# Notebook: a helical minibinder on a phosphotyrosine phosphatase domain

## The two chains

The target was a phosphotyrosine protein phosphatase I domain-containing protein from Chloroflexota; the binder was a 74-residue helical minibinder.

Target sequence: MKNRIIFVCVHNAGRSQMAKAFFNSLISKKSKWYAESAGTQPSESLNPIVVEAMNELSIDISAEKPRALNFNTLTGTDRLISMGCNIQESCPINLRNDIEDWELEDPKNQDIQKVREIRDIIKIKVENLIEELSITN

Starting binder sequence: SREDARAKRRIERLVERYQRSGDPRDRREAQRAARRALERLDALPFDKRGPFPFHFIVLMHYLLRKAREAERAQ

This is the structural model for those sequences.
Amino acid sequence: MKNRIIFVCVHNAGRSQMAKAFFNSLISKKSKWYAESAGTQPSESLNPIVVEAMNELSIDISAEKPRALNFNTLTGTDRLISMGCNIQESCPINLRNDIEDWELEDPKNQDIQKVREIRDIIKIKVENLIEELSITN
Amino acid sequence: SREDARAKRRIERLVERYQRSGDPRDRREAQRAARRALERLDALPFDKRGPFPFHFIVLMHYLLRKAREAERAQ
Repeated sequence: MKNRIIFVCVHNAGRSQMAKAFFNSLISKKSKWYAESAGTQPSESLNPIVVEAMNELSIDISAEKPRALNFNTLTGTDRLISMGCNIQESCPINLRNDIEDWELEDPKNQDIQKVREIRDIIKIKVENLIEELSITN
Repeated sequence: SREDARAKRRIERLVERYQRSGDPRDRREAQRAARRALERLDALPFDKRGPFPFHFIVLMHYLLRKAREAERAQ
């Protein structure tokens, strides 16, 4: 039986795609966990600077396509992690302590150096998440 | 829209009631309201949905998680 994590951002063109790719590349093949990603307002295509930054680590996400988060996605999801709440997608205040939110900066319209910084933060957060899952599971 | 804003406030109040009571009937009422709001928004183009889809999605995921936790405690 597989357990699903969904990484969510607005466009599903950067942050959540990187998180999905890192998770699935680093998670043990014996693990019951796997990752998907989605956006609340998905873009038509991936952020090309994000694709380049991931290629630098030999991770090819170029075939991925942004996709919408909807109710059907929720019913099969064991963990939902937000890449960052913003004004347009404000997190419910009464759930603040119950929301997994990584508060990541948006890579849109940023140069490669900034995107690398965001990428490297995501990698560390995914590594920590995988360790957490191995201990508590 | 005004309907979405009213739904948001209603769902927030229902979730707050459940958080205070722990009563699964309050959780189920909140779930029904959030599901209806999400189903309405899913029928709209993305540019007509405003800021509400993420809010309702997070609330619904929270409620589904709490339901699973309650089942495991039995």

All the structures and outcomes below were computed, not measured: each effect comes from a predicted complex, and none has been checked by experiment.

## The site

The binder's helix 3 lay across a largely greasy surface of the target. Its I57, M60 and L64 met the target's L74, with F71 and L69 close by. F54 sat deeper, near the target's V8, T40, S82 and C85, while H55, V58 and L59 met P92. At the far edge, Y62 and R65 met D98, and R68 hydrogen-bonded to the backbone of T77. Elsewhere, binder F46 covered the target's P42 and A68, R35 met F71, and helix 1 reached N94 through E16 and Q19.

## Helix 3 and its outer edges

Entry — H55I with Y62D, binder against the target: a large predicted regression from the best design so far, which stayed the starting design. H55 had rested on the target's P92, and Y62 on L95 and D98. The candidate's placement was too uncertain to read new contacts. D62 would have put an acid near the acidic D98 in place of a ring, a plausible source of trouble.

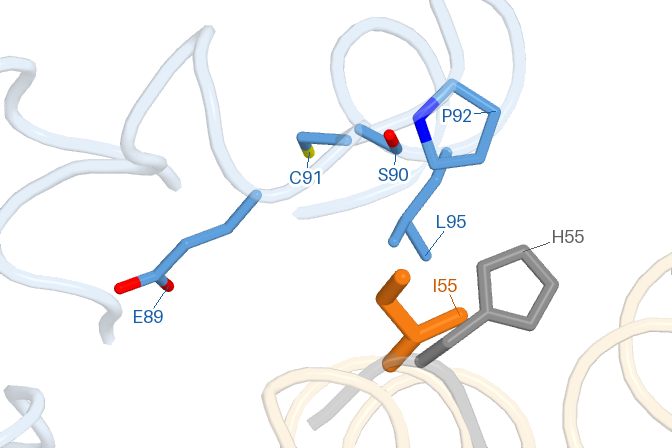
Close-up of H55I, with the old side chain gray, the new one orange and the target's E89, S90, C91, P92 and L95 blue. Throughout, dashed lines are the polar contacts of just the one model drawn; the text counts only contacts that most of the models share.

The E12M and L59K variant was thought to leave this binder less able to bind the target, so the starting design was kept. L59 had packed against the target's P92 and L95; E12 had only grazed N94. Again no reliable new placement emerged. Lysine's charge probably suited that greasy contact poorly.

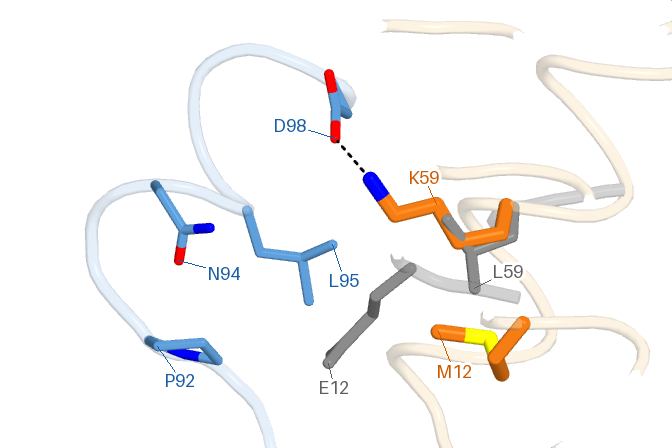
Close-up of L59K and E12M beside the target's P92, N94, L95 and D98.

In simulations of the complex, the G50Q and R68Y variant was predicted to bind less favorably than the best design so far, still the starting one. R68's side chain had hydrogen-bonded to the backbone of the target's T77, while G50 had little contact with Q41. The new pose was unreliable, but tyrosine lacks arginine's charge and long, flexible reach, which may have cost that bond.

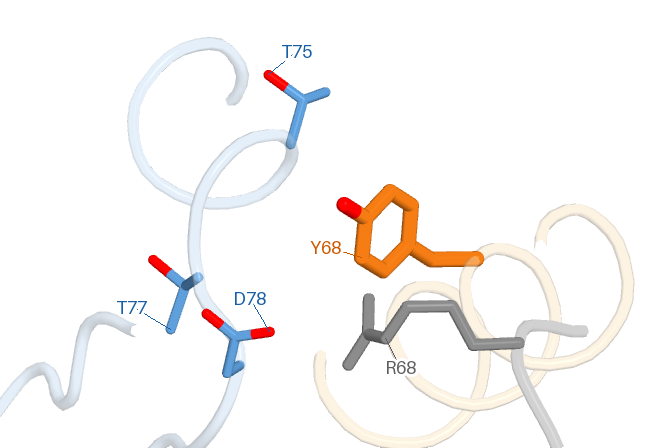
Close-up of R68Y, laid onto the earlier design's pose, beside the target's T75, T77 and D78.

## The middle of helix 3

The predicted affinity of the I57M and H61F variant, set against the best design so far, came out ahead, and both substitutions were carried forward. M57 kept I57's contacts with the target's L69 and L74 and added N70. F61 held on to R79 and L80 and also reached L74 and T77. A larger, uncharged ring probably suited this mostly greasy patch better than histidine, though the two changes were not separated.

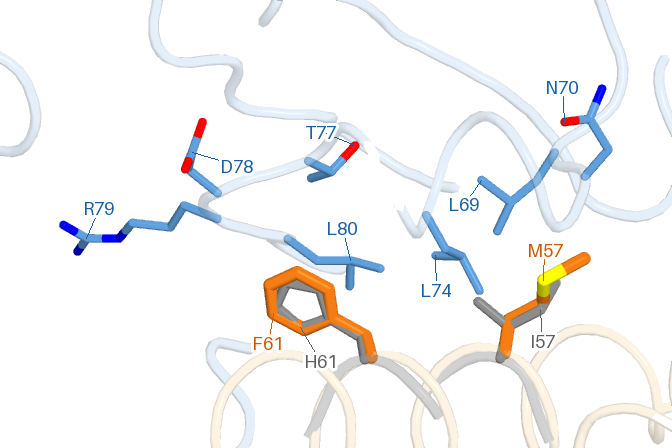
Close-up of H61F and I57M beside the target's L69, N70, L74, T77, D78, R79 and L80.

Entry — A37V with V58L, binder against the target: a predicted improvement on the best design so far, and the pair was kept. Residue 37, on helix 2, had no steady contact with the target before or after. V58 had packed on the target's P92 and I99; L58 kept both and added C85. The longer greasy side chain likely filled more of the space there.

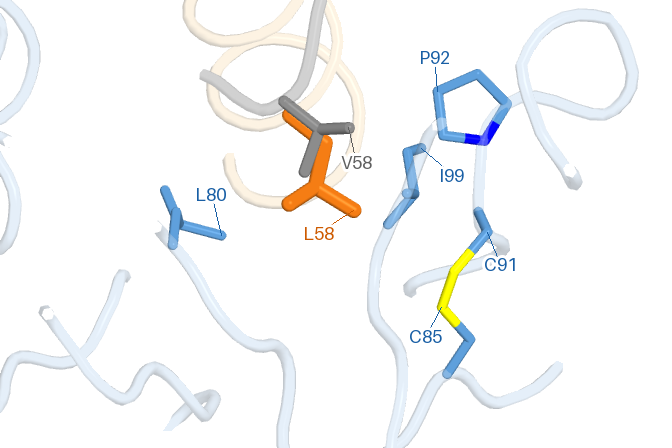
Close-up of V58L beside the target's L80, C85, C91, P92 and I99.

## The F46 loop and the neighboring helices

The F46I and L64Q variant was thought to leave the binder less able to bind the target, so the best design so far did not change. F46 had covered the target's Q41, P42 and A68; I46 lost A68. L64 had packed on L74 and T75, but Q64 made only glancing contact with F71 and L74. Both changes trimmed greasy contact, and the contacts alone cannot divide the blame. A new hydrogen bond from D42 to the backbone of F71 did not make up the difference.

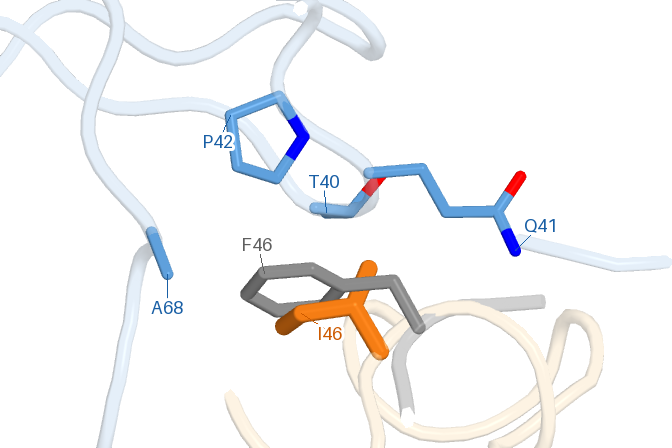
Close-up of F46I beside the target's T40, Q41, P42 and A68.

In simulations of the complex, the Q19Y, F46W and L64I variant was predicted to bind less favorably than the best design so far, which was retained. W46, though larger than phenylalanine, also lost the target's A68. I64 merely skimmed L74, and Y19 gave up Q19's hydrogen bond to the backbone of N94. Size alone evidently did not secure the loop contact, but three changes together leave the cause open.

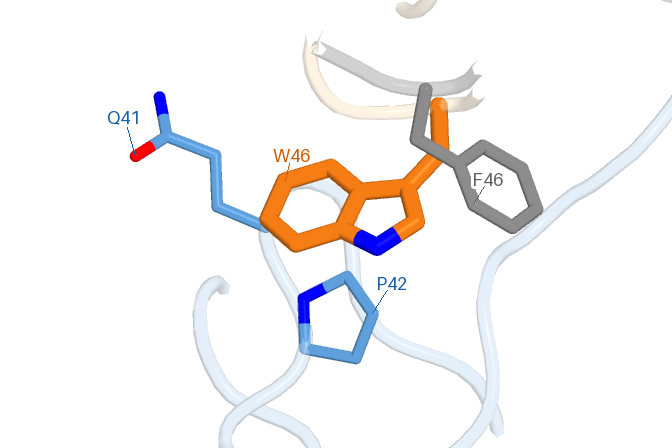
Close-up of F46W, with the old binder laid onto the new pose, beside the target's Q41 and P42.

The predicted affinity of the D42E and H55Y variant, set against the best design so far, came out ahead, and both substitutions were carried forward. D42 had made no steady contact; E42 touched the target's N70 and hydrogen-bonded to the backbone of F71. H55 had hydrogen-bonded to the backbone of S90 and packed on P92, whereas Y55 packed on C91 and P92. The longer acid and the larger ring each offer a plausible reason, even though some helix 1 contacts with N94 were lost.

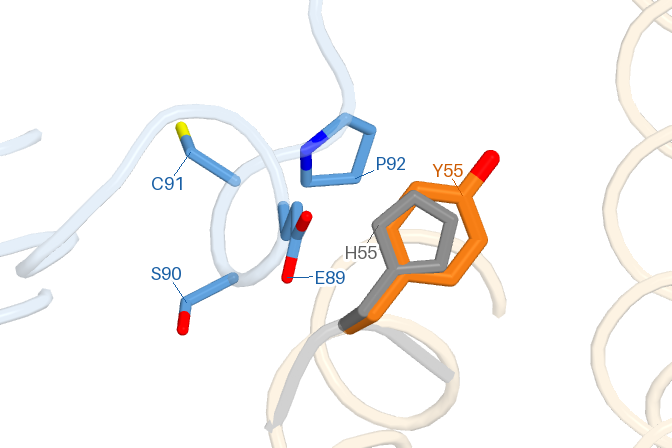
Close-up of H55Y beside the target's E89, S90, C91 and P92.

## The rings at 55 and 62

Entry — V15Y with Y55Q, binder against the target: a large predicted regression from the best design so far, which stood. Y15 gained firmer packing on the target's N94 and L95. Q55, however, swapped Y55's contacts with C91 and P92 for S90 alone, and R65 lost its hydrogen bond to the backbone of D98. Losing the ring beside P92 is a likely contributor.

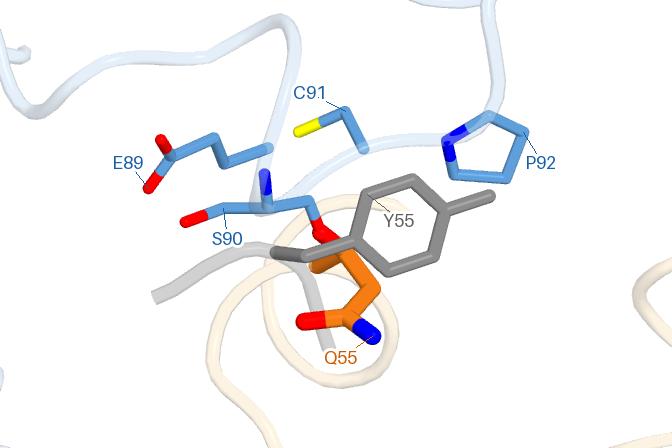
Close-up of Y55Q beside the target's E89, S90, C91 and P92.

The P53S and Y62N variant was thought to leave the binder far less able to bind the target, and the best design so far was unchanged. Residue 53 only brushed the target's T40 in either form. Y62 had packed on L95 and D98; N62 kept only L95. The smaller polar side chain probably covered too little surface, despite a new salt bridge between the binder's K66 and D98.

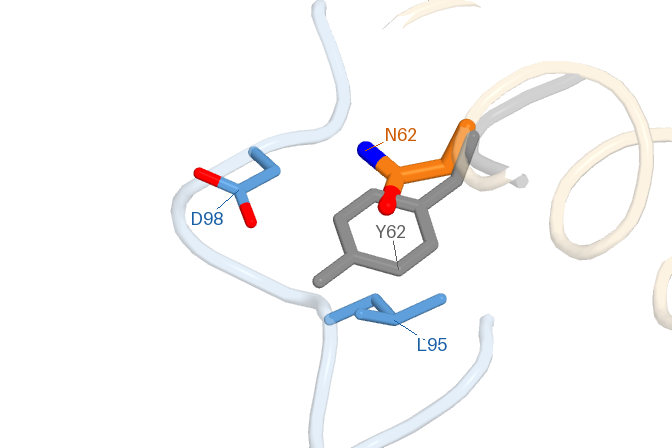
Close-up of Y62N beside the target's L95 and D98.

## F54, L58 and the helix 1 edge

In simulations of the complex, the Q19R, D47E and F54I variant was predicted to bind far less favorably than the best design so far, which was kept. R19 preserved the hydrogen bond to the backbone of the target's N94 and added L95, and residue 47 still had only slight contact with Q41. F54 had packed on V8, C9, T40 and S82; I54 kept only C9 and T40. The smaller, ringless side chain probably left part of that pocket empty.

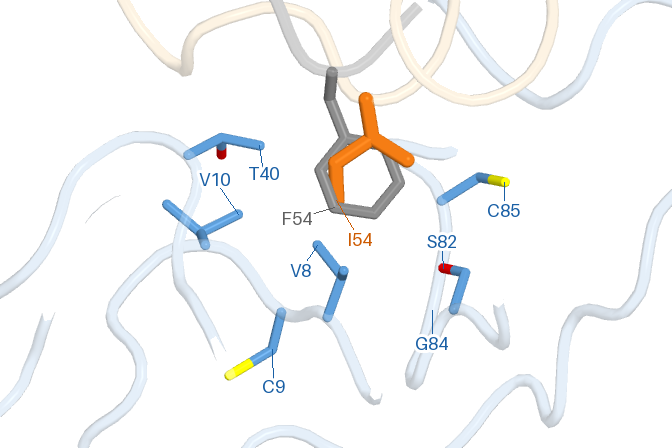
Close-up of F54I beside the target's V8, C9, V10, T40, S82, G84 and C85.

The predicted affinity of the E16S and Q19Y variant, set against the best design so far, came out behind, so neither substitution was adopted. S16 gained a hydrogen bond to the target's N94, where E16 had made little contact. Y19 exchanged Q19's bond to the backbone of N94 for one to D98. These contacts do not explain the decline.

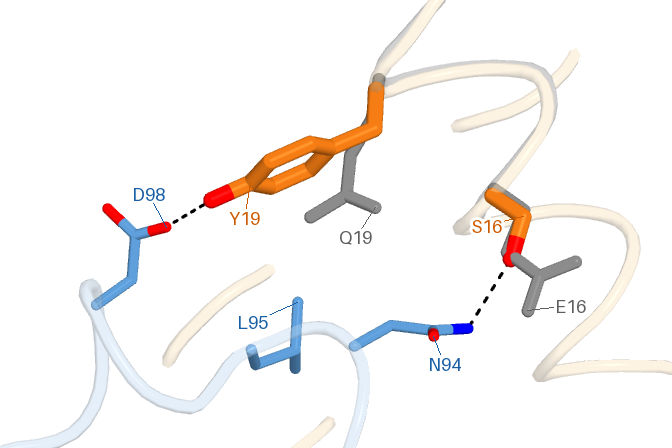
Close-up of Q19Y and E16S beside the target's N94, L95 and D98.

Entry — Q19E with L58Q, binder against the target: a large predicted regression from the best design so far, which remained in place. E19 lost the hydrogen bond to the backbone of the target's N94 and set a negative charge near the acidic D98. Q58 still touched P92 and I99, as L58 had, but placed a polar group against greasy neighbors. Either change could have hurt.

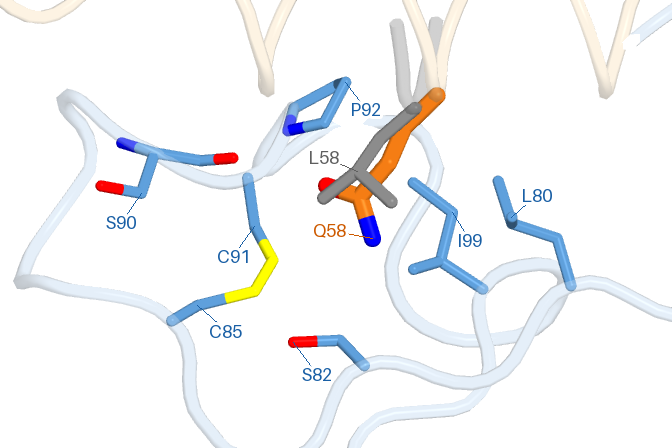
Close-up of L58Q beside the target's L80, S82, C85, S90, C91, P92 and I99.

The E12P and R65V variant was thought to leave the binder less able to bind the target, and the best design so far was retained. P12 formed a backbone hydrogen bond to the target's N94, where E12 had made only light contact, but Q19 lost its own bond there. R65 had hydrogen-bonded to the backbone of D98; V65 made no steady contact. Valine cannot replace arginine's charge or that side-chain bond, which may account for much of the loss.

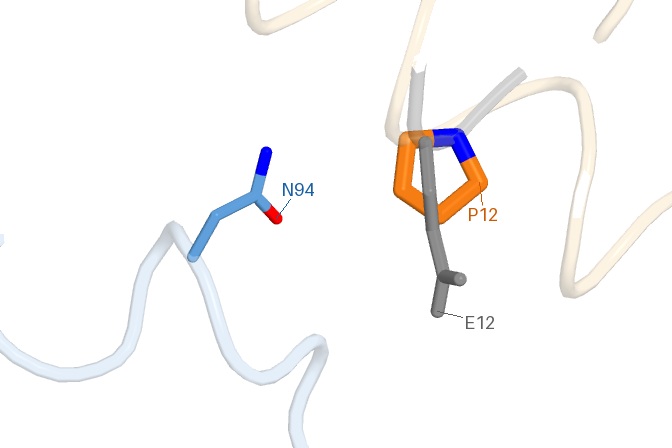
Close-up of E12P beside the target's N94.

## Positions 53 and 61

In simulations of the complex, the E16D, R36A and P53F variant was predicted to bind more favorably than the best design so far, and all three substitutions were carried forward. D16 hydrogen-bonded to the target's N94, which E16 had only grazed. Residue 36 made no steady contact in either form. F53 packed on T40, where P53 had scarcely reached. The added ring probably covered more surface, but its share of the gain was not isolated.

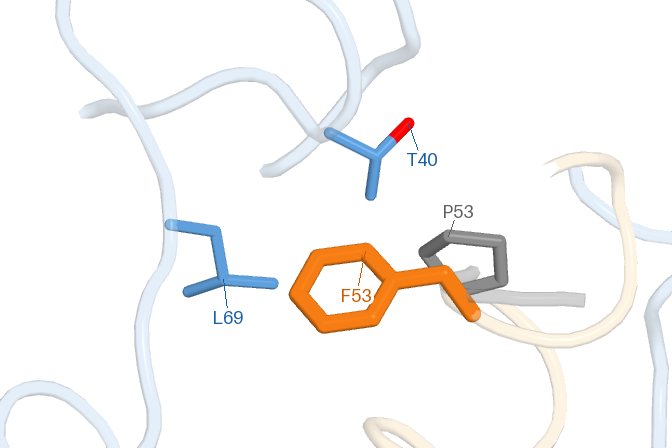
Close-up of P53F beside the target's T40 and L69.

The predicted affinity of the E12Q and F61L variant, set against the best design so far, came out far behind, so the design with D16, A36 and F53 stood. Q12 gained a hydrogen bond to the target's N94. F61 had packed on L74, T77, R79 and L80; L61 kept only L74 and L80. Losing the ring's breadth is a likely cause, and F53 also came away from T40.

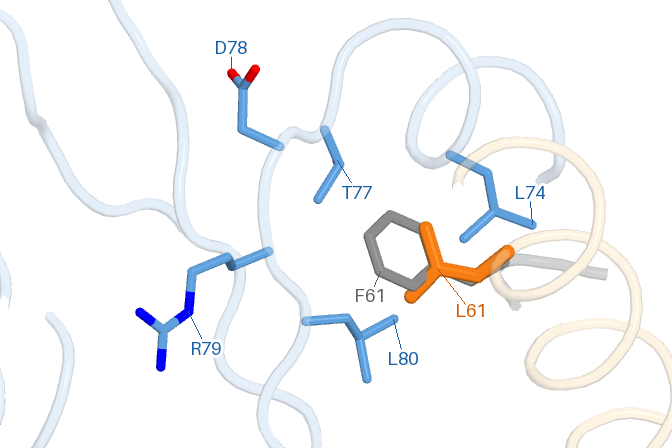
Close-up of F61L beside the target's L74, T77, D78, R79 and L80.

## The final design

The overall best was the candidate with E16D, R36A and P53F, built on I57M, H61F, A37V, V58L, D42E and H55Y. It was predicted to bind far better than the starting design, with a confidently placed interface.

Final binder sequence: SREDARAKRRIERLVDRYQRSGDPRDRREAQRAARAVLERLEALPFDKRGPFFFYFMLLMFYLLRKAREAERAQ

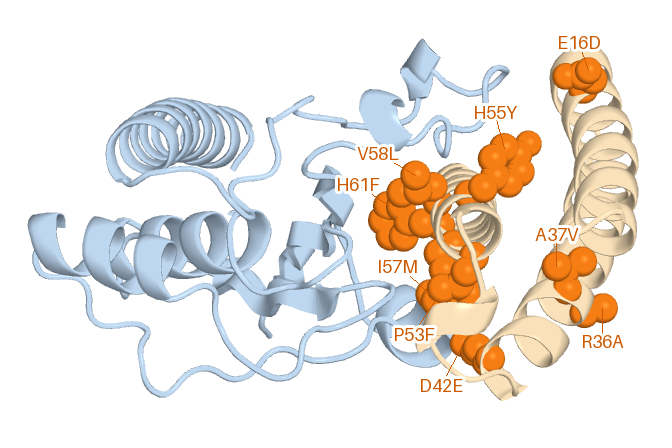
The whole final complex, with the target pale blue, the binder pale orange and the side chains that differ from the start as orange spheres.

## What this target wants from a binder

The predictions favor a helix that lays a broad, mostly greasy face on the target, with rings at its key points. F54 fills the pocket by V8 and T40, Y55 covers C91 and P92, F61 spans L74 to L80, and Y62 meets L95 and D98. Smaller or polar replacements at these positions all appeared in candidates predicted to do worse. Between the rings, M57, L58, L59 and L64 want greasy side chains of fitting length; lysine at 59 and glutamine at 58 or 64 came with predicted losses. In the loop, F46 seems to fit better than isoleucine or tryptophan, both of which lost A68.

Around this face, the predictions favor keeping R65 and R68 for their hydrogen bonds to the backbones of D98 and T77, and E42 for its bond to the backbone of F71. Q19 is best left alone: tyrosine, arginine and glutamate there all came in candidates predicted to be weaker. Avoid adding acids near D98, and do not count on new contacts with N94 alone, since several losing candidates gained them.

Every candidate changed at least two residues, so these lessons about single positions remain inferences.